Designing a minibinder for the archaeal endonuclease VapC

How can a small protein grip a surface that mixes greasy side chains with charged ones? Burying the first is favorable, but burying the second is costly unless they find polar partners. That is the problem at this largely helical site on VapC, an archaeal tRNA(fMet)-specific endonuclease.

Target sequence: MTQLIDTSVLIKRVKEKKPVEGKISVITLIEMLRGIPGSKRGKLKKTIEEGFTVVEITNDVILEYCELYDKLKEKGQIMNDADLLLAASAKASGIPLITSDNGFKRLENLGIKIIIEE

Starting binder, an 86-residue minibinder: MKTLAEVVDEAGEKAEHMDPEERWEFKLGLLVNGGFADDPEAGLIDYLSDFIADPPATDDEETREANRREIRELLRELREEVEARR

In silico complex, binder last:
């Protein structure tokens, strides 16, 4: 089953030698590259792109972001932009978001499948 | 207790027997464990020791050549970077 995995899940699966297949968002790609020394970013980016589909911030992702923002604002539960773009990427792709962050559970009633992996 | 040099040498030999998916996963593992660890030397030693304990076994000439090209150079670069920081 295709899934969108976030940065913490990706790193943990790699360190634990668990399967790392799936899709990632541009946000996850940025966070991985930001977290590694600059001299290694080219190799890491190429390696990630060889094995993952990177979900781009398309028009559909942008529109899903705005919809999620409005619904969370109505509930007083606004999330930061990086988290909302990650969720929007999963929603626009129609696939589950796999995360270790329980904060994403607030999105379960907004049309996104959230799976917590600890 | 194994040193970084010892695990790099042994891992390099065993890594020649990876299939393409294993090679990709190993490259990613090297970059994550050598790049995101608070102590990159310890991170690499731990990762490579685990790799050595359950090594790949693919026996294919073209796969071995790709492994040599892509992995031994990466291992050498990471080891040199760690040793330069000492």
């Amino acid at each position: 089953m295709t899934q969108l995995i976030d940065t913490s899940v990706l790193i943990k699966r790699v360190k634990e030698k668990k399967p790392v297949e799936g899709k990632i968002s541009v946000i996850t790609l940025i966070e991985m590259l930001r977290g590694i020394p600059g001299s290694k970013r080219g190799k890491l980016k190429k390696t990630i792109e060889e094995g993952f589909t990177v979900v781009e911030i398309t028009n559909d992702v942008i529109l899903e972001y705005c919809e999620l923002y409005d619904k969370l604002k109505e509930k007083g539960q606004i999330m930061n932009d990086a988290d909302l773009l990650l969720a929007a990427s999963a929603k626009a792709s129609g696939i589950p978001l796999i995360t270790s962050d329980n904060g994403f559970k607030r999105l379960e009633n907004l049309g996104i499948k959230i799976i917590i992996e600890e | 207790m194994k040193t970084l040099a010892e695990v790099v040498d042994e891992a390099g030999e065993k890594a020649e027997h990876m299939d393409p998916e294993e090679r990709w996963e190993f490259k990613l593992g090297l970059l994550v464990n050598g790049g995101f660890a608070d102590d990159p030397e310890a991170g690499l030693i731990d990762y490579l020791s685990d790799f050595i304990a359950d090594p790949p076994a693919t026996d294919d000439e073209e796969t071995r050549e790709a492994n040599r090209r892509e992995i031994r150079e990466l291992l050498r670069e990471l080891r040199e970077e760690v040793e330069a920081r000492r």

All structures and outcomes here come from computation, and real binding may differ. Each mutant is made from, and compared with, the best design so far, called the parent. Edits are always in the binder.

1. Problem: Binder Tyr47, in helix 3, rests against target Lys17. If we make Tyr47→Phe, do we lose affinity? Solution: Yes, predicted affinity falls. Phenylalanine still meets Lys17, so the contacts leave the loss unexplained; the hydroxyl may suit these polar surroundings.

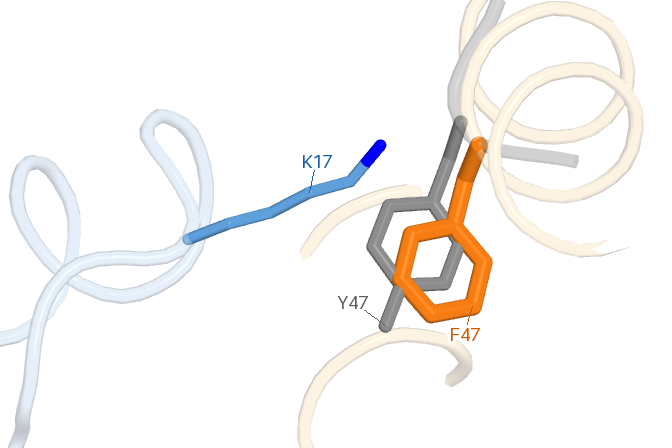
Tyr47→Phe beside target Lys17, with the old side chain gray, the new one orange and target residues blue. These views use one predicted model apiece and draw its polar contacts as dashes; some don't hold up in repeat predictions, and the text doesn't count them.

2. Problem: Binder Trp24, in helix 2, lies against target Val20, Thr47, Gly51 and Phe52 and hydrogen-bonds to the Thr47 backbone. Does Trp24→Lys make it bind better? Solution: No, it is predicted to bind far worse. No reliable complex emerges, probably because a slender, charged chain cannot replace a broad ring on this mostly nonpolar patch.

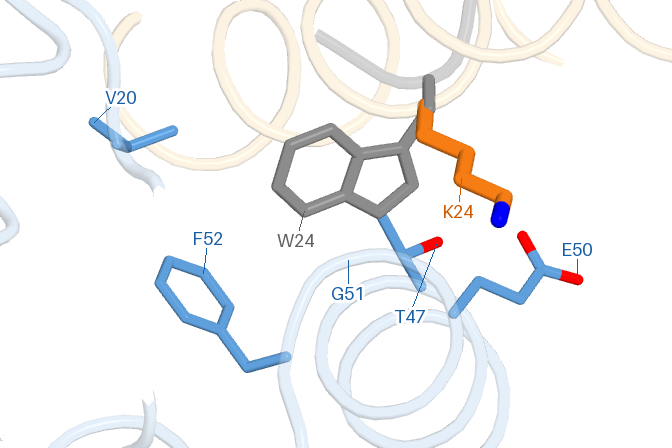
Trp24→Lys with target Val20, Thr47, Glu50, Gly51 and Phe52.

3. Problem: Binder Glu77, in helix 4, forms a salt bridge with target Lys43. Following Glu77→Asp, how does the mutant compare with the parent? Solution: It is expected to bind worse. The bridge survives, though the shorter side chain may make it with poorer geometry.

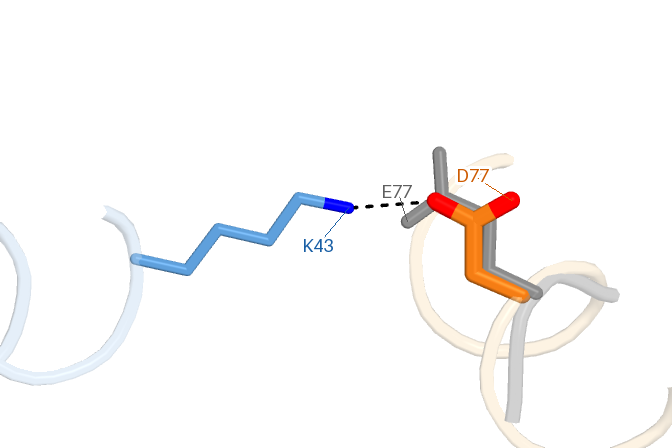
Glu77→Asp with target Lys43.

4. Problem: Binder Lys27 pairs with target Glu50, while binder Leu78 leans on target Lys40. Do Lys27→Leu and Leu78→Lys together bring stronger binding? Solution: No, predicted binding weakens sharply. The binder's placement becomes uncertain. One edit removes a salt bridge and the other puts like charges together; either could be responsible.

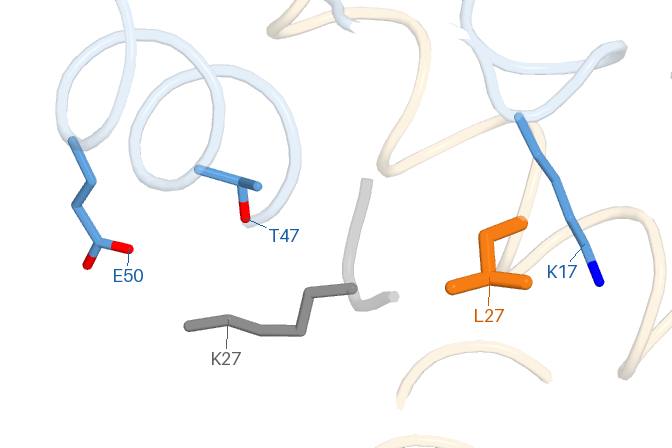
Lys27→Leu, superimposed on the parent's pose, with target Lys17, Thr47 and Glu50.

5. Problem: Binder Gly35 grazes target Gly35, Ile36 and Pro37. The binder's loop residue Phe36 nestles among target Ile11, Met32, Gly35, Ile36 and Leu44. Do Gly35→Ala and Phe36→Leu cost affinity? Solution: Yes, computed affinity drops. No dependable pose remains. Alanine may crowd the site, or leucine may underfill it.

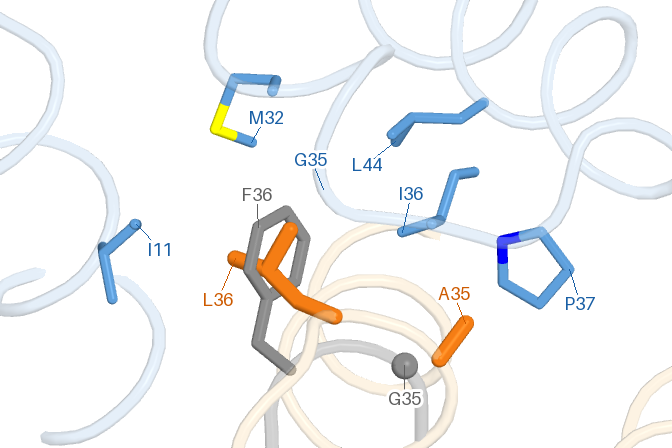
Gly35→Ala and Phe36→Leu with target Ile11, Met32, Gly35, Ile36, Pro37 and Leu44.

6. Problem: Binder Asn33 just brushes target Lys15, as binder Leu74 does target Lys43. Do Asn33→Asp and Leu74→Met improve binding? Solution: No, the mutant is predicted to bind much worse. Its docking is uncertain, and such faint original contacts explain little and single out neither edit.

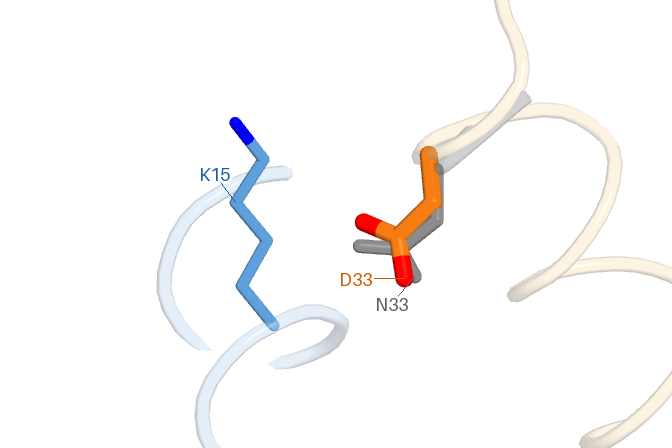
Asn33→Asp with target Lys15.

7. Problem: Return to binder Lys27, in helix 2, and its salt bridge with target Glu50. After Lys27→Met alone, how does binding compare? Solution: It is expected to be far weaker, with no trustworthy pose. Methionine offers similar length without the charge, suggesting that charge is what matters, consistent with the earlier leucine mutant.

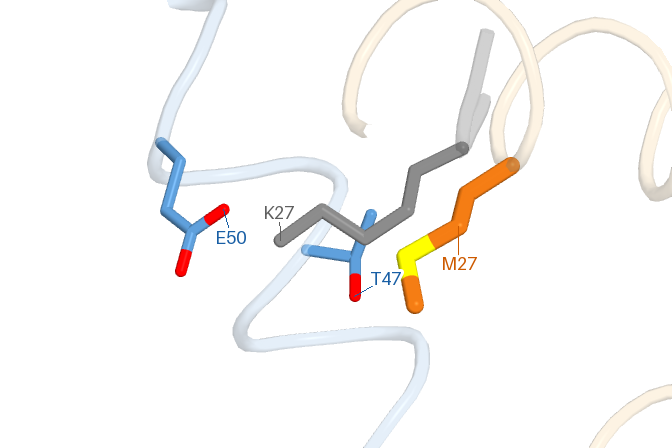
Lys27→Met with target Thr47 and Glu50.

8. Problem: Binder Gly29 lightly touches target Val14, and binder Phe51 skims target Lys17. Do Gly29→Ile and Phe51→Tyr strengthen binding? Solution: No, modelled binding weakens greatly. The complex is no longer placed with confidence. Isoleucine may not fit where glycine sat, but the tyrosine could also contribute.

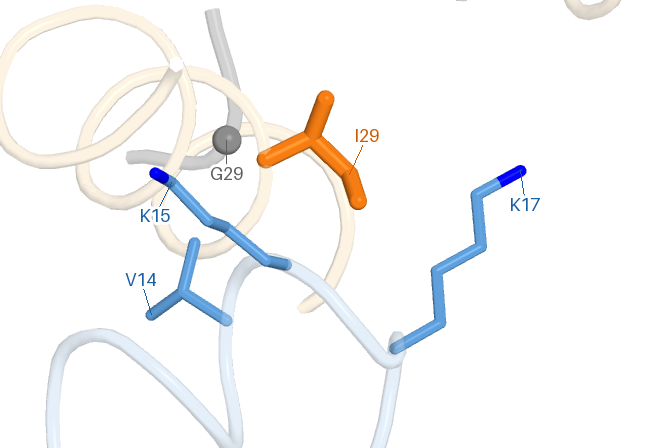
Gly29→Ile, overlaid on the parent's pose, with target Val14, Lys15 and Lys17.

9. Problem: Binder Gly35, at the end of helix 2, makes only glancing contact with target Gly35, Ile36 and Pro37. If we make Gly35→Arg, do we lose affinity? Solution: Yes, predicted affinity falls steeply, and no convincing pose is found. As may also be true for alanine, this spot could lack room or need a backbone shape that favors glycine.

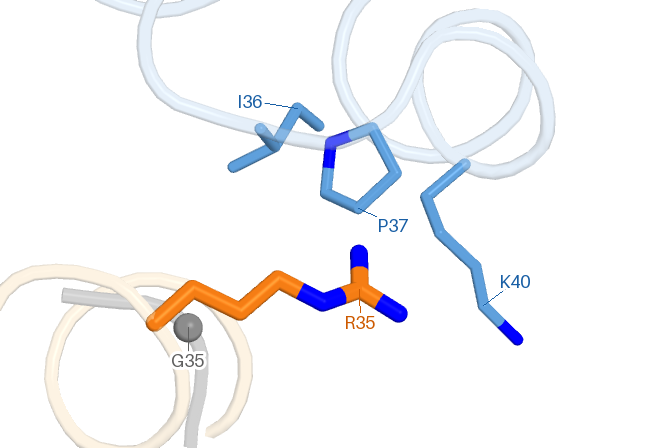
Gly35→Arg with target Ile36, Pro37 and Lys40.

10. Problem: Binder Gly34, also in helix 2, has no lasting contact with the target. Does Gly34→Phe make it bind better? Solution: Yes, predicted binding goes up, and this mutant becomes the parent. The new ring settles on target Pro37, while binder Phe36 loses touch with target Ile36 and Leu44. Aromatic rings stack well on proline, which likely outweighs those losses.

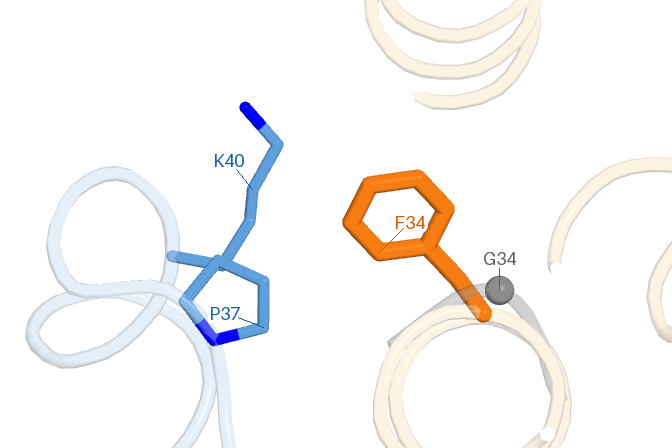
Gly34→Phe with target Pro37 and Lys40.

11. Problem: Binder Trp24 covers target Val20, Thr47, Gly51 and Phe52, with a hydrogen bond to the Thr47 backbone. Following Trp24→Tyr, how does the mutant compare? Solution: It is expected to bind far worse. Tyrosine touches target Thr47, Glu50 and Gly51 but misses Val20, Phe52 and the hydrogen bond. Together with the lysine result, this suggests a need for tryptophan's particular shape and ring NH.

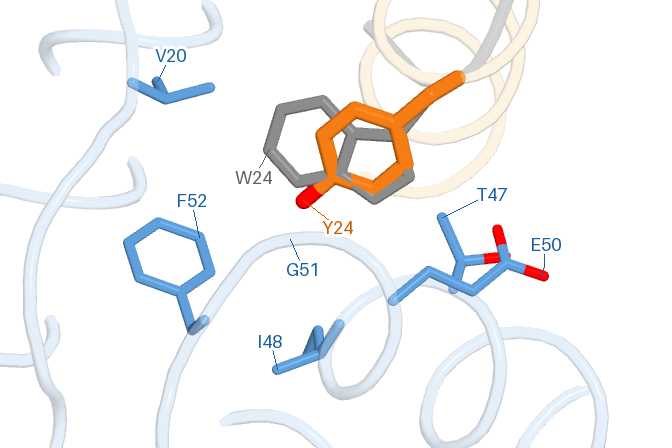
Trp24→Tyr with target Val20, Thr47, Ile48, Glu50, Gly51 and Phe52.

12. Problem: Binder Asn33, in helix 2, sits at the edge of target Lys15. Does Asn33→Gly bring stronger binding? Solution: No, computed binding weakens greatly. Glycine makes no stable contact, binder Val32 leaves target Ile11, and binder Trp24 picks up target Glu50. Asparagine may support the local helix shape in a way that glycine, and perhaps aspartate, cannot.

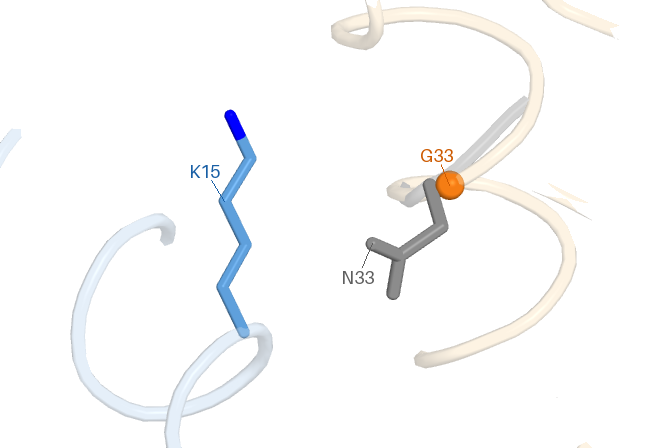
Asn33→Gly with target Lys15.

13. Problem: In the current parent, binder Phe51 in helix 3 has no persistent target contact. Does Phe51→Gln cost affinity? Solution: Yes, predicted affinity declines. Glutamine makes no lasting contact either, so the interface offers no explanation; phenylalanine may help the binder's own packing.

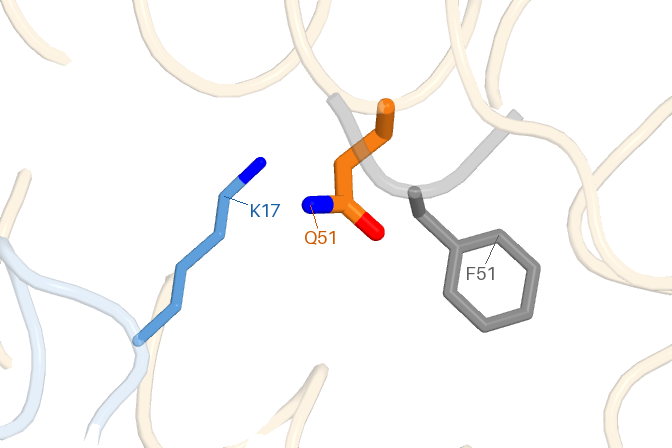
Phe51→Gln with target Lys17.

14. Problem: Binder Glu81, in helix 4, hydrogen-bonds to target Ser39 and pairs with target Lys40. Does Glu81→Ile improve binding? Solution: No, it is predicted to bind much worse. Isoleucine only grazes Lys40, although binder Leu74 now rests on target Lys43. Losing both polar bonds is the likely cost.

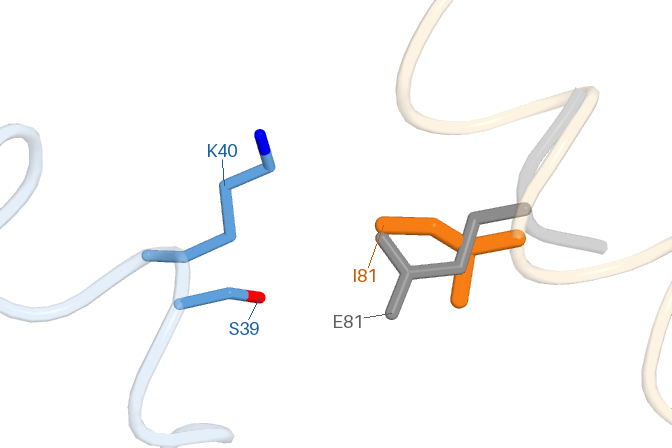
Glu81→Ile with target Ser39 and Lys40.

15. Problem: Neither binder Asp54, in a loop, nor binder Val82, in helix 4, steadily touches the target. Following Asp54→Asn and Val82→Ile, how does the mutant compare? Solution: It is expected to bind better, and both edits pass into the new parent. Neither new residue holds a target contact, but binder Phe36 regains target Ile36 and binder Leu74 meets target Lys43. The effect seems indirect and cannot be assigned to either edit.

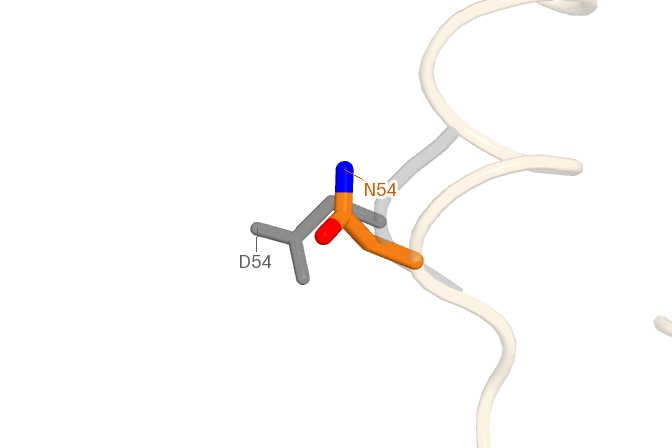
Asp54→Asn, with no target residue near enough to be drawn.

16. Problem: Binder Thr3, in a loop, makes no regular target contact, while binder Leu78 in helix 4 lies against target Lys40. Do Thr3→Ser and Leu78→Ile bring stronger binding? Solution: No, modelled binding weakens sharply. Neither new residue keeps a target contact. Binder Lys27 loses target Glu50, binder Leu28 trades target Thr47 for Phe52, and binder Leu31 trades target Lys40 for Met32 and Ile48. Isoleucine's branching may shift the interface, though a role for serine cannot be excluded.

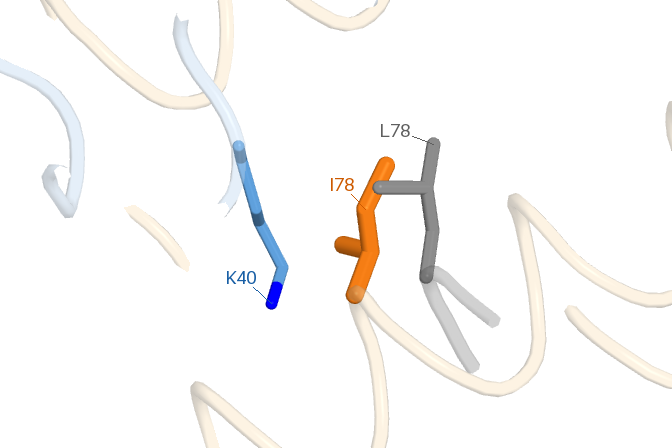
Leu78→Ile with target Lys40.

The best design overall is mutant 15, carrying Gly34→Phe, Asp54→Asn and Val82→Ile. It has a confidently modelled interface and is predicted to bind far better than the starting binder.

Final sequence: MKTLAEVVDEAGEKAEHMDPEERWEFKLGLLVNFGFADDPEAGLIDYLSDFIANPPATDDEETREANRREIRELLRELREEIEARR

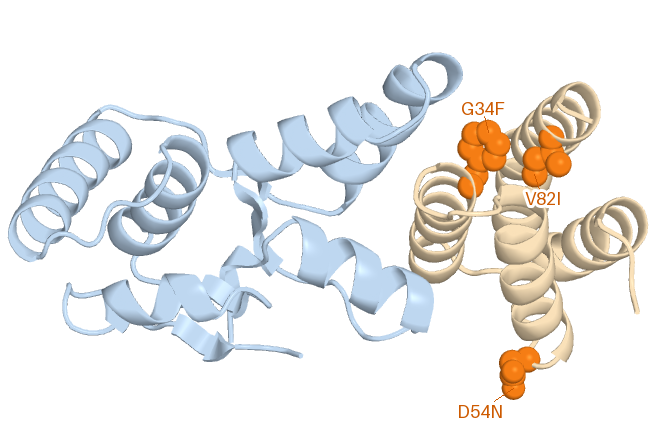
The final complex, with the target pale blue, the binder pale orange and side chains that differ from the start as orange spheres.

So what does this target want? The predictions favor a nonpolar center built around helix 2: binder Trp24 over target Val20, Thr47, Gly51 and Phe52, and binder Phe34 on target Pro37. Binder Leu28, Leu31, Val32 and Phe36 complete that surface, though none was tested alone.

Around it, they favor complementary charges with enough reach: binder Lys27 for target Glu50, and binder Glu77 and Glu81 for target Lys43 and Lys40. Binder Tyr47 and Asp50 attend to target Lys17, and binder Leu74 and Leu78 lie along target Lys43 and Lys40.

They also favor keeping binder Asn33, Gly35 and Phe51 despite slight or absent contact, and adopting Asn54 and Ile82 as a pair. They argue against shrinking the binder's tryptophan, removing Tyr47's hydroxyl, shortening Glu77, making Lys27 or Glu81 nonpolar, or putting a bulky side chain at binder position 35.